Fitting a Minibinder to a Cyanobium Prolyl Hydroxylase Family Protein

The surface covered by this 63-residue helical minibinder runs from a cluster of tyrosine and tryptophan rings, across a proline and leucine patch, to an arginine-bearing loop. It belongs to a prolyl hydroxylase family protein from an unclassified Cyanobium. All structures and outcomes here are model predictions, not experimental results.

Target sequence: MTAAPLDSDFLFQAMMAPPLTRPEHRPRAWRLDTPLAQIYEIPGMLSRRECRELIEAIDRNLERSKTAKGISDHRTSQTCYLAYWEPDLAARIDRRCAELIGIDPIYSDPLQGQRYEPGQSYGGHTDWFSPDDPVARDQLIPLGQRTWTVMIYLNAVEEGGQTIFHRLGRRFEPLPGVALAWNNLHADGRGNPYTLHGSLKVVRGVKYIITKWFRQHPRSAD

Starting binder: MEDVDFEEAIMYLFASGVRIDHMGNERKKKRFAKIKERLDKAIKKGDNEKARKALEEIKELLK

A model of the two together, with the target as the first chain:
């Protein structure tokens, strides 16, 4: 019954293609043993040198954003749009994520980096957009749903900062160069509520990550 | 009137570019490209007033 041409074929490929069995030079991926979600842990996704390069890029661009804005203390951005500030570096990372997942980077959001300082966390959420929430529903146009997420830890955190998948009761430790990759959707294209996740509070140290979200439709119509 | 949050502006710029491209309107694409140049310059210089003006122009273009 998947007779629809492009959207059904893309969703089928994005969900059914084993993106972690193909890429050249791909490190081994370990699938979480559960039928409820497709979640993979990939040690060695990035080298320590690559992680340091990305941390430096995040720090320099977060500092630049603060200076450019005249930032108040309560709204300081912890997000760095690396695709904007560091386009060549972001393109290299995009290729690595695309090789891992088997999806062309034109089917993705711009690469982001994030820094969490002590006391900071990120509450439970899904990366897929609920069609029942008007604000989230607007995010579906024109790129469609979030399909796969690739999140890469750039450093170890002295205390705290674990990623938790709340409904699975599973935590992942931040370790340099380890990626998490997960499918945000069920096989029928509905958002998978078992991908509800968050970042536990950083108690000591600083947490750096980068995130690449893949989308149903490409950024360019061509 | 708050200062422009440049990371939010960058997000909006990316999203708007995708929307303009998918409309298939070459006139709007050319106008967007010029507004984008001004917004990029404003962001890199930290010029909040010029950034806000460029964002308003994008909003009008997307109507």

The binder's first helix supplies most contacts, while its second reaches the target's Tyr84 and Trp85. Each mutant is compared with its parent, the best design so far. Substituted residues are always the binder's, and their contact partners the target's.

The first mutant has glutamine in place of Glu7 and lysine in place of Ala15. Glu7 hydrogen-bonds to Ser65, Trp85 and the Tyr81 backbone, while Ala15 has no lasting partner. This variant is predicted to bind much more strongly and becomes the parent. Gln7 bonds to the Thr79 backbone, and Lys15 bonds to Gln139 and rests against Pro142. Lysine's reach may add an anchor, though either substitution could be responsible.

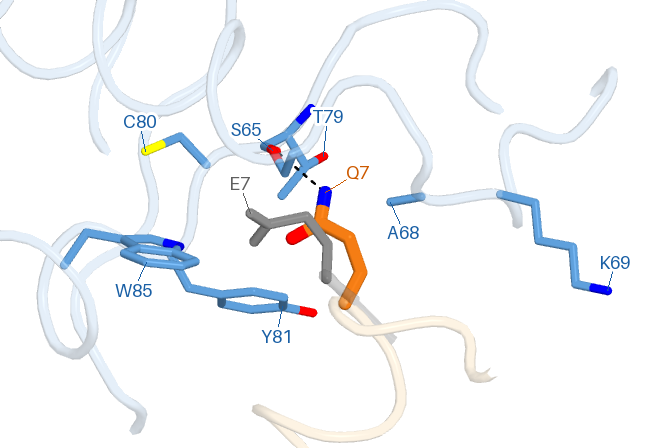
Glutamine (orange) in place of Glu7 (gray), with target residues including Ser65, Thr79, Tyr81 and Trp85 in blue. Here and below, any dashes link polar atoms that lie close in one sampled model; only those that persist from model to model count as bonds in the text.

Next come leucine in place of Ile10, glutamate in place of Asp21 and serine in place of His22. Ile10 sits against Tyr81, Tyr84 and Trp85; Asp21 and His22 bond to the backbone of Ala221 and Pro218, respectively. The prediction: a much worse binder. Leu10 misses Trp85, and the other two positions lose steady contact, suggesting a looser hold on both rings and loop.

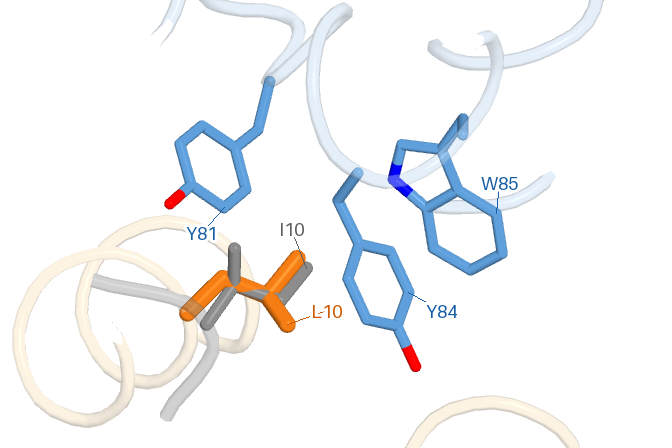
Leucine in place of Ile10, beside target Tyr81, Tyr84 and Trp85.

Another mutant puts glutamate in place of Asp5, serine in place of Arg19 and alanine in place of Asp40. The originals touch Lys69, Pro142 and Tyr84, respectively. The combination is expected to weaken binding greatly. No reliable pose emerges, but alanine's inability to keep the side-chain hydrogen bond to Tyr84 may contribute.

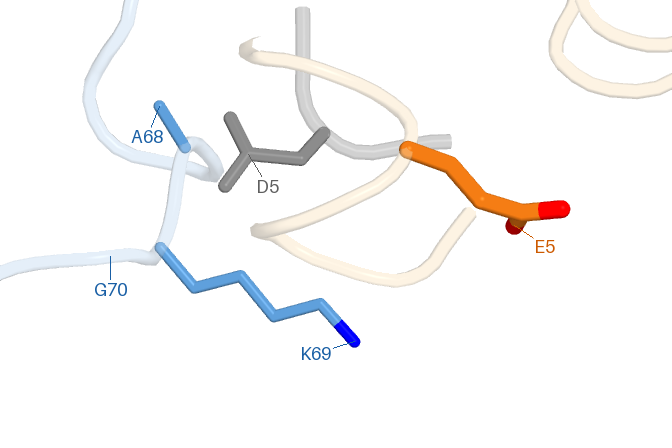
Glutamate in place of Asp5, overlaid on the parent's pose near target Lys69.

Glutamine in place of Asp21 and histidine in place of Asp40 change the residues bonding to Ala221 and Tyr84. Under these substitutions, modelled binding is far worse. His40 keeps the Tyr84 bond, whereas Gln21 only grazes Arg219 and Ser220, so the lost backbone bond is a plausible cause.

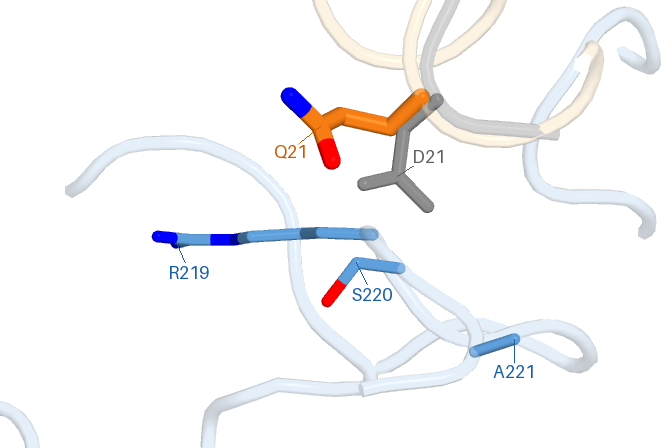
Glutamine in place of Asp21, beside target Arg219, Ser220 and Ala221.

Isoleucine in place of Asp5 is paired with arginine in place of Phe14. Asp5 touches Lys69, and Phe14 lies against Pro110, Leu143 and Arg219. This variant is computed to bind much less strongly. Its placement is uncertain, but a charged group may be ill suited to phenylalanine's largely nonpolar site.

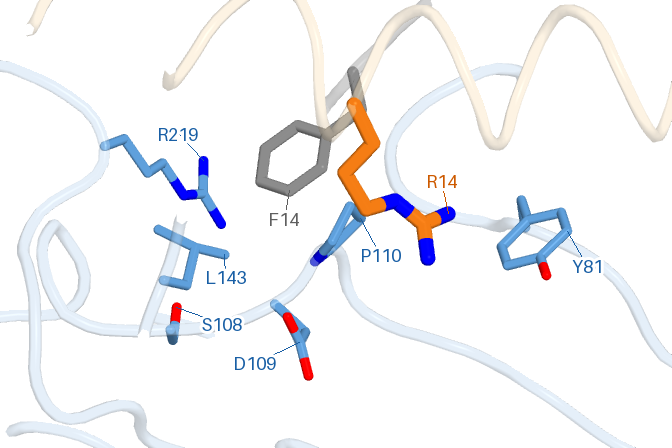
Arginine in place of Phe14, overlaid on the parent's pose near target Pro110, Leu143 and Arg219.

The next mutant carries arginine in place of Asp3, phenylalanine in place of Gln7 and methionine in place of Asp40. Asp3 brushes Lys69, while Gln7 and Asp40 bond to Thr79 and Tyr84. The computed result: a far worse binder. It has no dependable pose, perhaps because two hydrogen-bonding side chains become nonpolar.

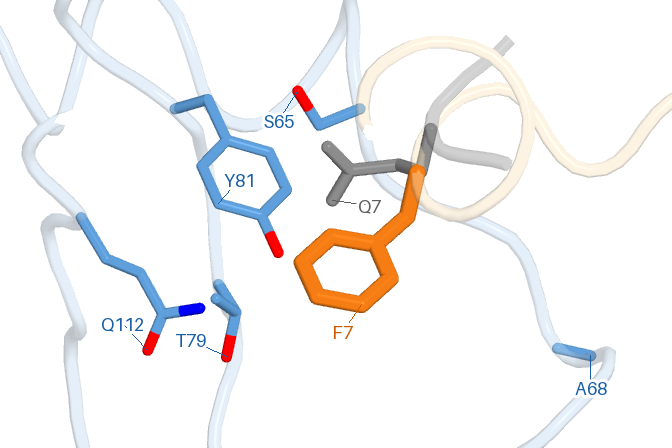
Phenylalanine in place of Gln7, near target Ser65, Thr79 and Tyr81.

Methionine in place of Gln7 and asparagine in place of Asp40 alter those same partners of Thr79 and Tyr84. The pair is expected to weaken binding sharply. Met7 touches Thr79 and Tyr81 without a hydrogen bond, while Asn40 still bonds to Tyr84. Position 7 may need a polar tip, although the charge lost at position 40 could also matter.

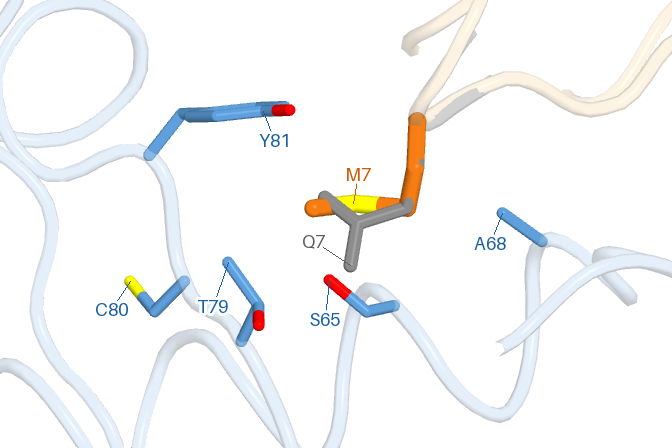
Methionine in place of Gln7, beside target Thr79, Cys80 and Tyr81.

Serine in place of Asp5 comes with tyrosine in place of Lys15 and glutamate in place of Ile43. Asp5 meets Lys69, Lys15 meets Gln139 and Pro142, and Ile43 covers Tyr84 and Trp85. With these changes, predicted binding is much worse. Tyr15 bonds to Asp109 instead of Gln139 and touches Pro142 and Leu143, Ser5 loses contact, and Glu43 merely skims Tyr84. Glutamate probably covers the rings poorly.

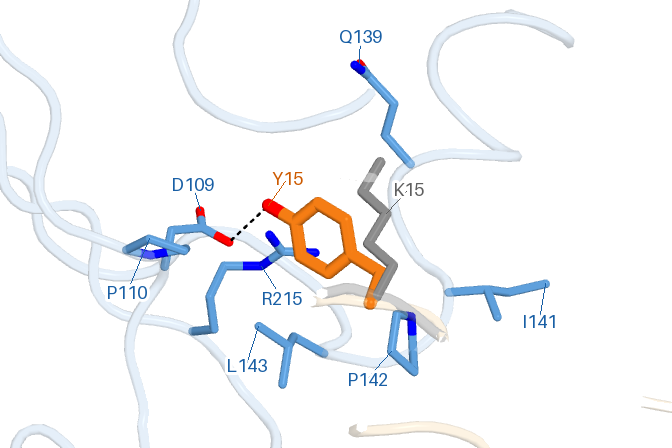
Tyrosine in place of Lys15, near target Asp109, Gln139, Pro142 and Leu143.

Now consider leucine in place of Phe14, alanine in place of Val18 and phenylalanine in place of Asp21. Phe14 and Val18 together cover Pro110, Pro142, Leu143 and Arg219, and Asp21 bonds to Ala221. This variant is predicted to bind less strongly. Leu14 touches Tyr81 and Pro110, Ala18 keeps only Arg219, and Phe21 lies along Arg219 to Ala221. That packing, with a new salt bridge from binder Asp5 to target Lys69, may partly offset the smaller side chains.

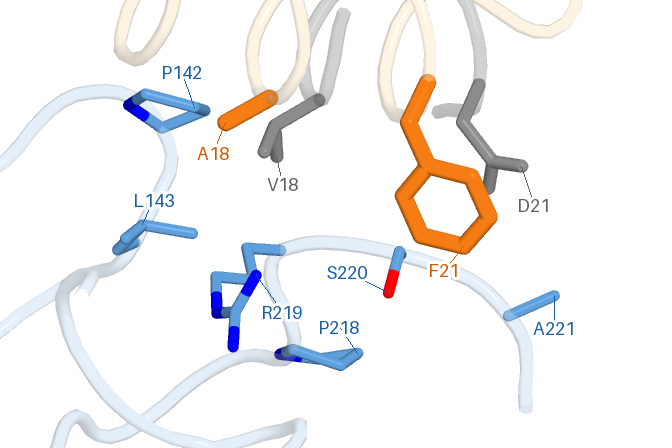
Phenylalanine in place of Asp21 and alanine in place of Val18, near target Pro142, Leu143 and Arg219.

Glutamate is then put in place of each of Lys15, Asp21 and Asp40, which bond to Gln139, Ala221 and Tyr84, respectively. The prediction: a much worse binder. No pose is secure enough to explain it, though reversing one charge and lengthening two side chains could disturb all three bonds.

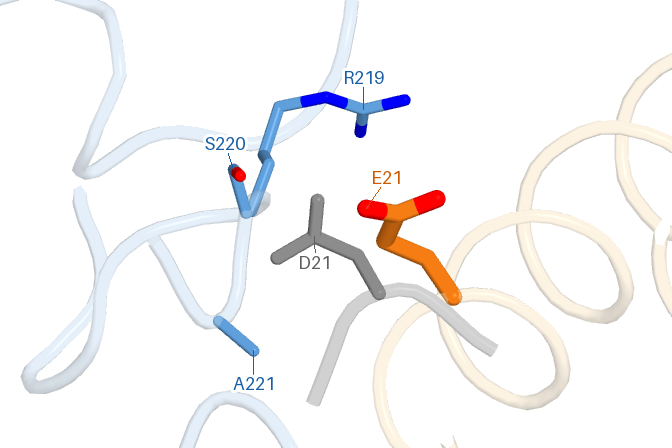
Glutamate in place of Asp21, near target Arg219, Ser220 and Ala221.

Tyrosine in place of both Arg19 and Asp21 changes one residue touching Pro142 and another touching Ser220 and Ala221. This is expected to weaken binding greatly. The binder cannot be placed reliably, leaving the cause unclear.

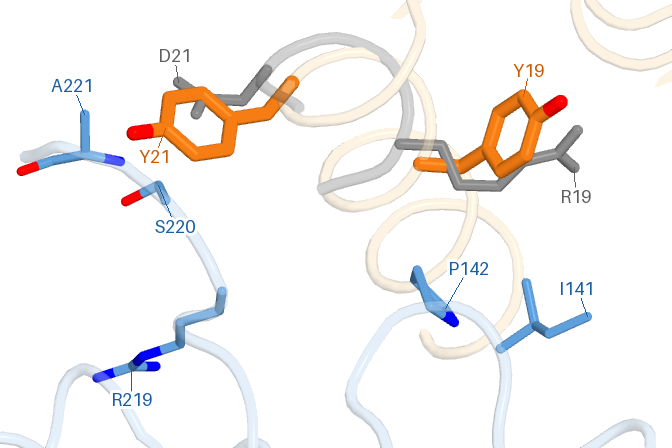
Tyrosines in place of Arg19 and Asp21, near target Ile141, Pro142 and Ser220.

Asparagine in place of Val18 accompanies proline in place of Lys44. Val18 rests on Pro142, Leu143 and Arg219, while Lys44 brushes Tyr84 and Trp85. Under this pair, modelled binding is far worse. Asn18 loses Arg219, Pro44 grazes Arg64, and binder Phe14 trades Leu143 and Arg219 for Tyr81, Ala83 and Tyr84. Proline may distort the second helix, so asparagine cannot be judged alone.

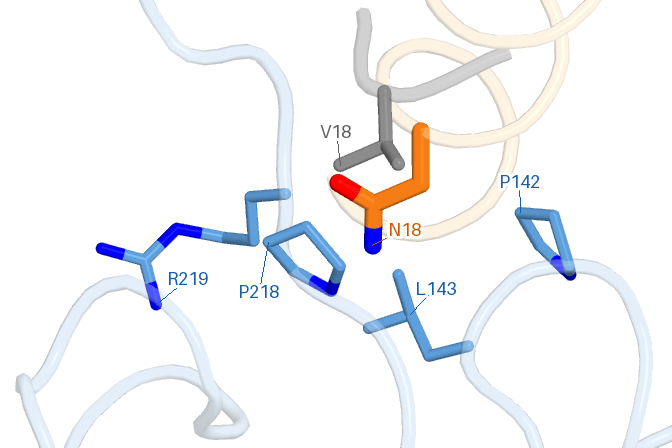
Asparagine in place of Val18, beside target Pro142, Leu143 and Arg219.

Another mutant has glycine in place of Met11, aspartate in place of Val18 and alanine in place of Lys50. Met11 touches Tyr81 and Pro110, Val18 touches Pro142, Leu143 and Arg219, and Lys50, in the third helix, has no steady partner. This variant is predicted to bind more strongly and becomes the parent. Asp18 keeps Pro142 and Leu143 and forms a salt bridge with Arg219; Gly11 hardly reaches Tyr81, and Ala50 stays off the interface. The pose shifts, and binder Gln7 now bonds to the target's Asn61 backbone instead of Thr79. Charge pairing may help, as may the room left by glycine, but neither is tested alone.

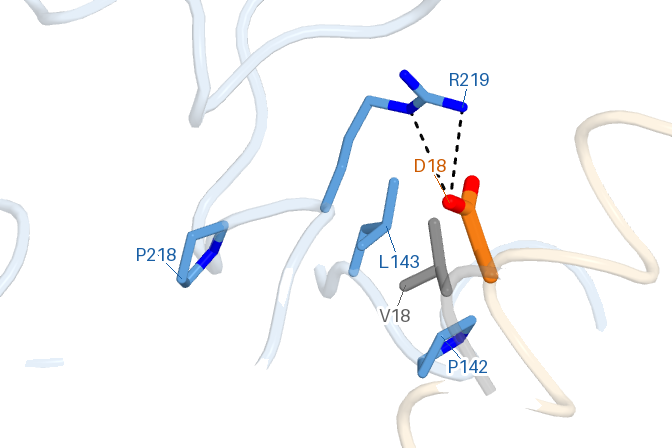
Aspartate in place of Val18, beside target Pro142, Leu143 and Arg219.

This parent receives asparagine in place of both Phe14 and Lys15, and tyrosine in place of Ile43. Phe14 now contacts Tyr81, Ala83, Tyr84 and Pro110, Lys15 bonds to Gln139, and Ile43 meets Tyr84 and Trp85. The computed result: a far worse binder. No trustworthy pose is found, possibly because asparagine supplies neither phenylalanine's broad face nor lysine's reach.

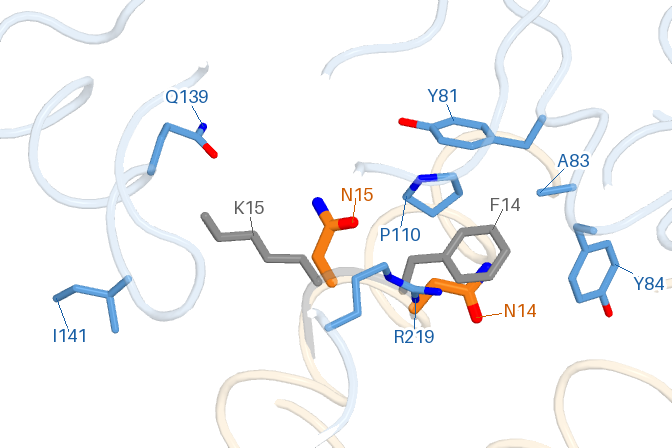
Asparagines in place of Phe14 and Lys15, overlaid on the parent's pose near target Tyr81, Tyr84 and Gln139.

Leucine in place of Phe6 joins isoleucine in place of Gln7 and glutamate in place of Phe14. Phe6 grazes Ser65, Gln7 bonds to Ser65, Trp85 and nearby backbone, and Phe14 lies against the tyrosines. These substitutions are expected to weaken binding severely. The pose is uncertain, but losing glutamine's hydrogen bonds and phenylalanine's packing could both be costly.

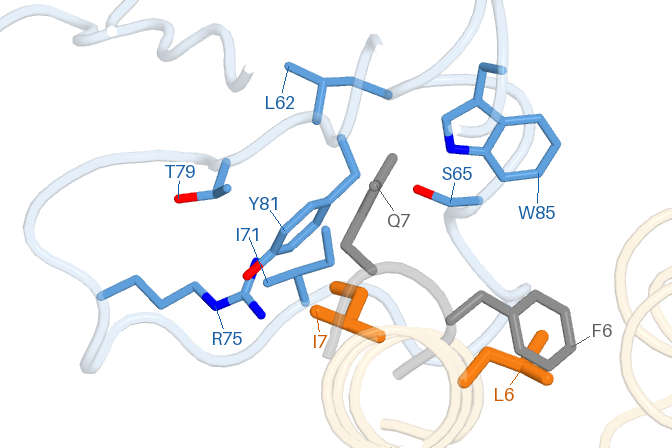
Isoleucine in place of Gln7 and leucine in place of Phe6, overlaid on the parent's pose near target Ser65, Tyr81 and Trp85.

The best design carries Gln7, Gly11, Lys15, Asp18 and Ala50. Its interface is modelled with confidence, and its predicted binding is far better than the starting binder's.

Final binder: MEDVDFQEAIGYLFKSGDRIDHMGNERKKKRFAKIKERLDKAIKKGDNEAARKALEEIKELLK

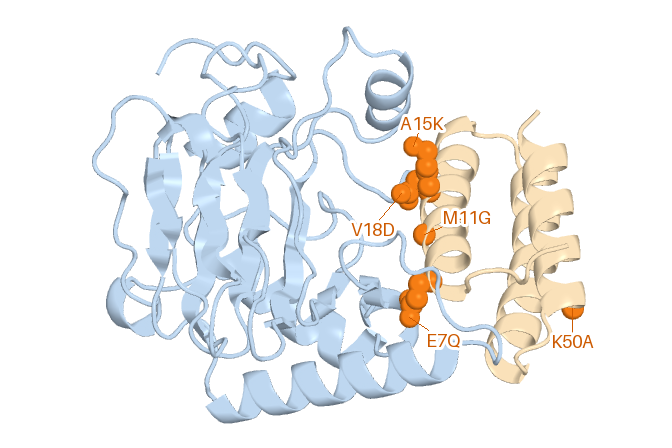
The final complex, with the target pale blue, the binder pale orange and side chains that differ from the start as orange spheres.

Since every mutant combines substitutions, preferences at single positions remain inferences. The predictions favor nonpolar side chains, binder Ile10, Phe14 and Ile43, over the target's Tyr81, Tyr84 and Trp85. Around this core they favor polar partners of suitable length: Gln7 for target Ser65, Trp85 and nearby backbone, Lys15 for Gln139, His22 for the Pro218 backbone, and Asp40 for Tyr84. Opposite charges complete the interface, pairing binder Asp18 with target Arg219 and binder Arg19 with target Asp138. The predictions disfavor combinations that make binder position 7 nonpolar, put polar or charged residues at 14, replace Asp21 or Asp40, or introduce proline into the second helix.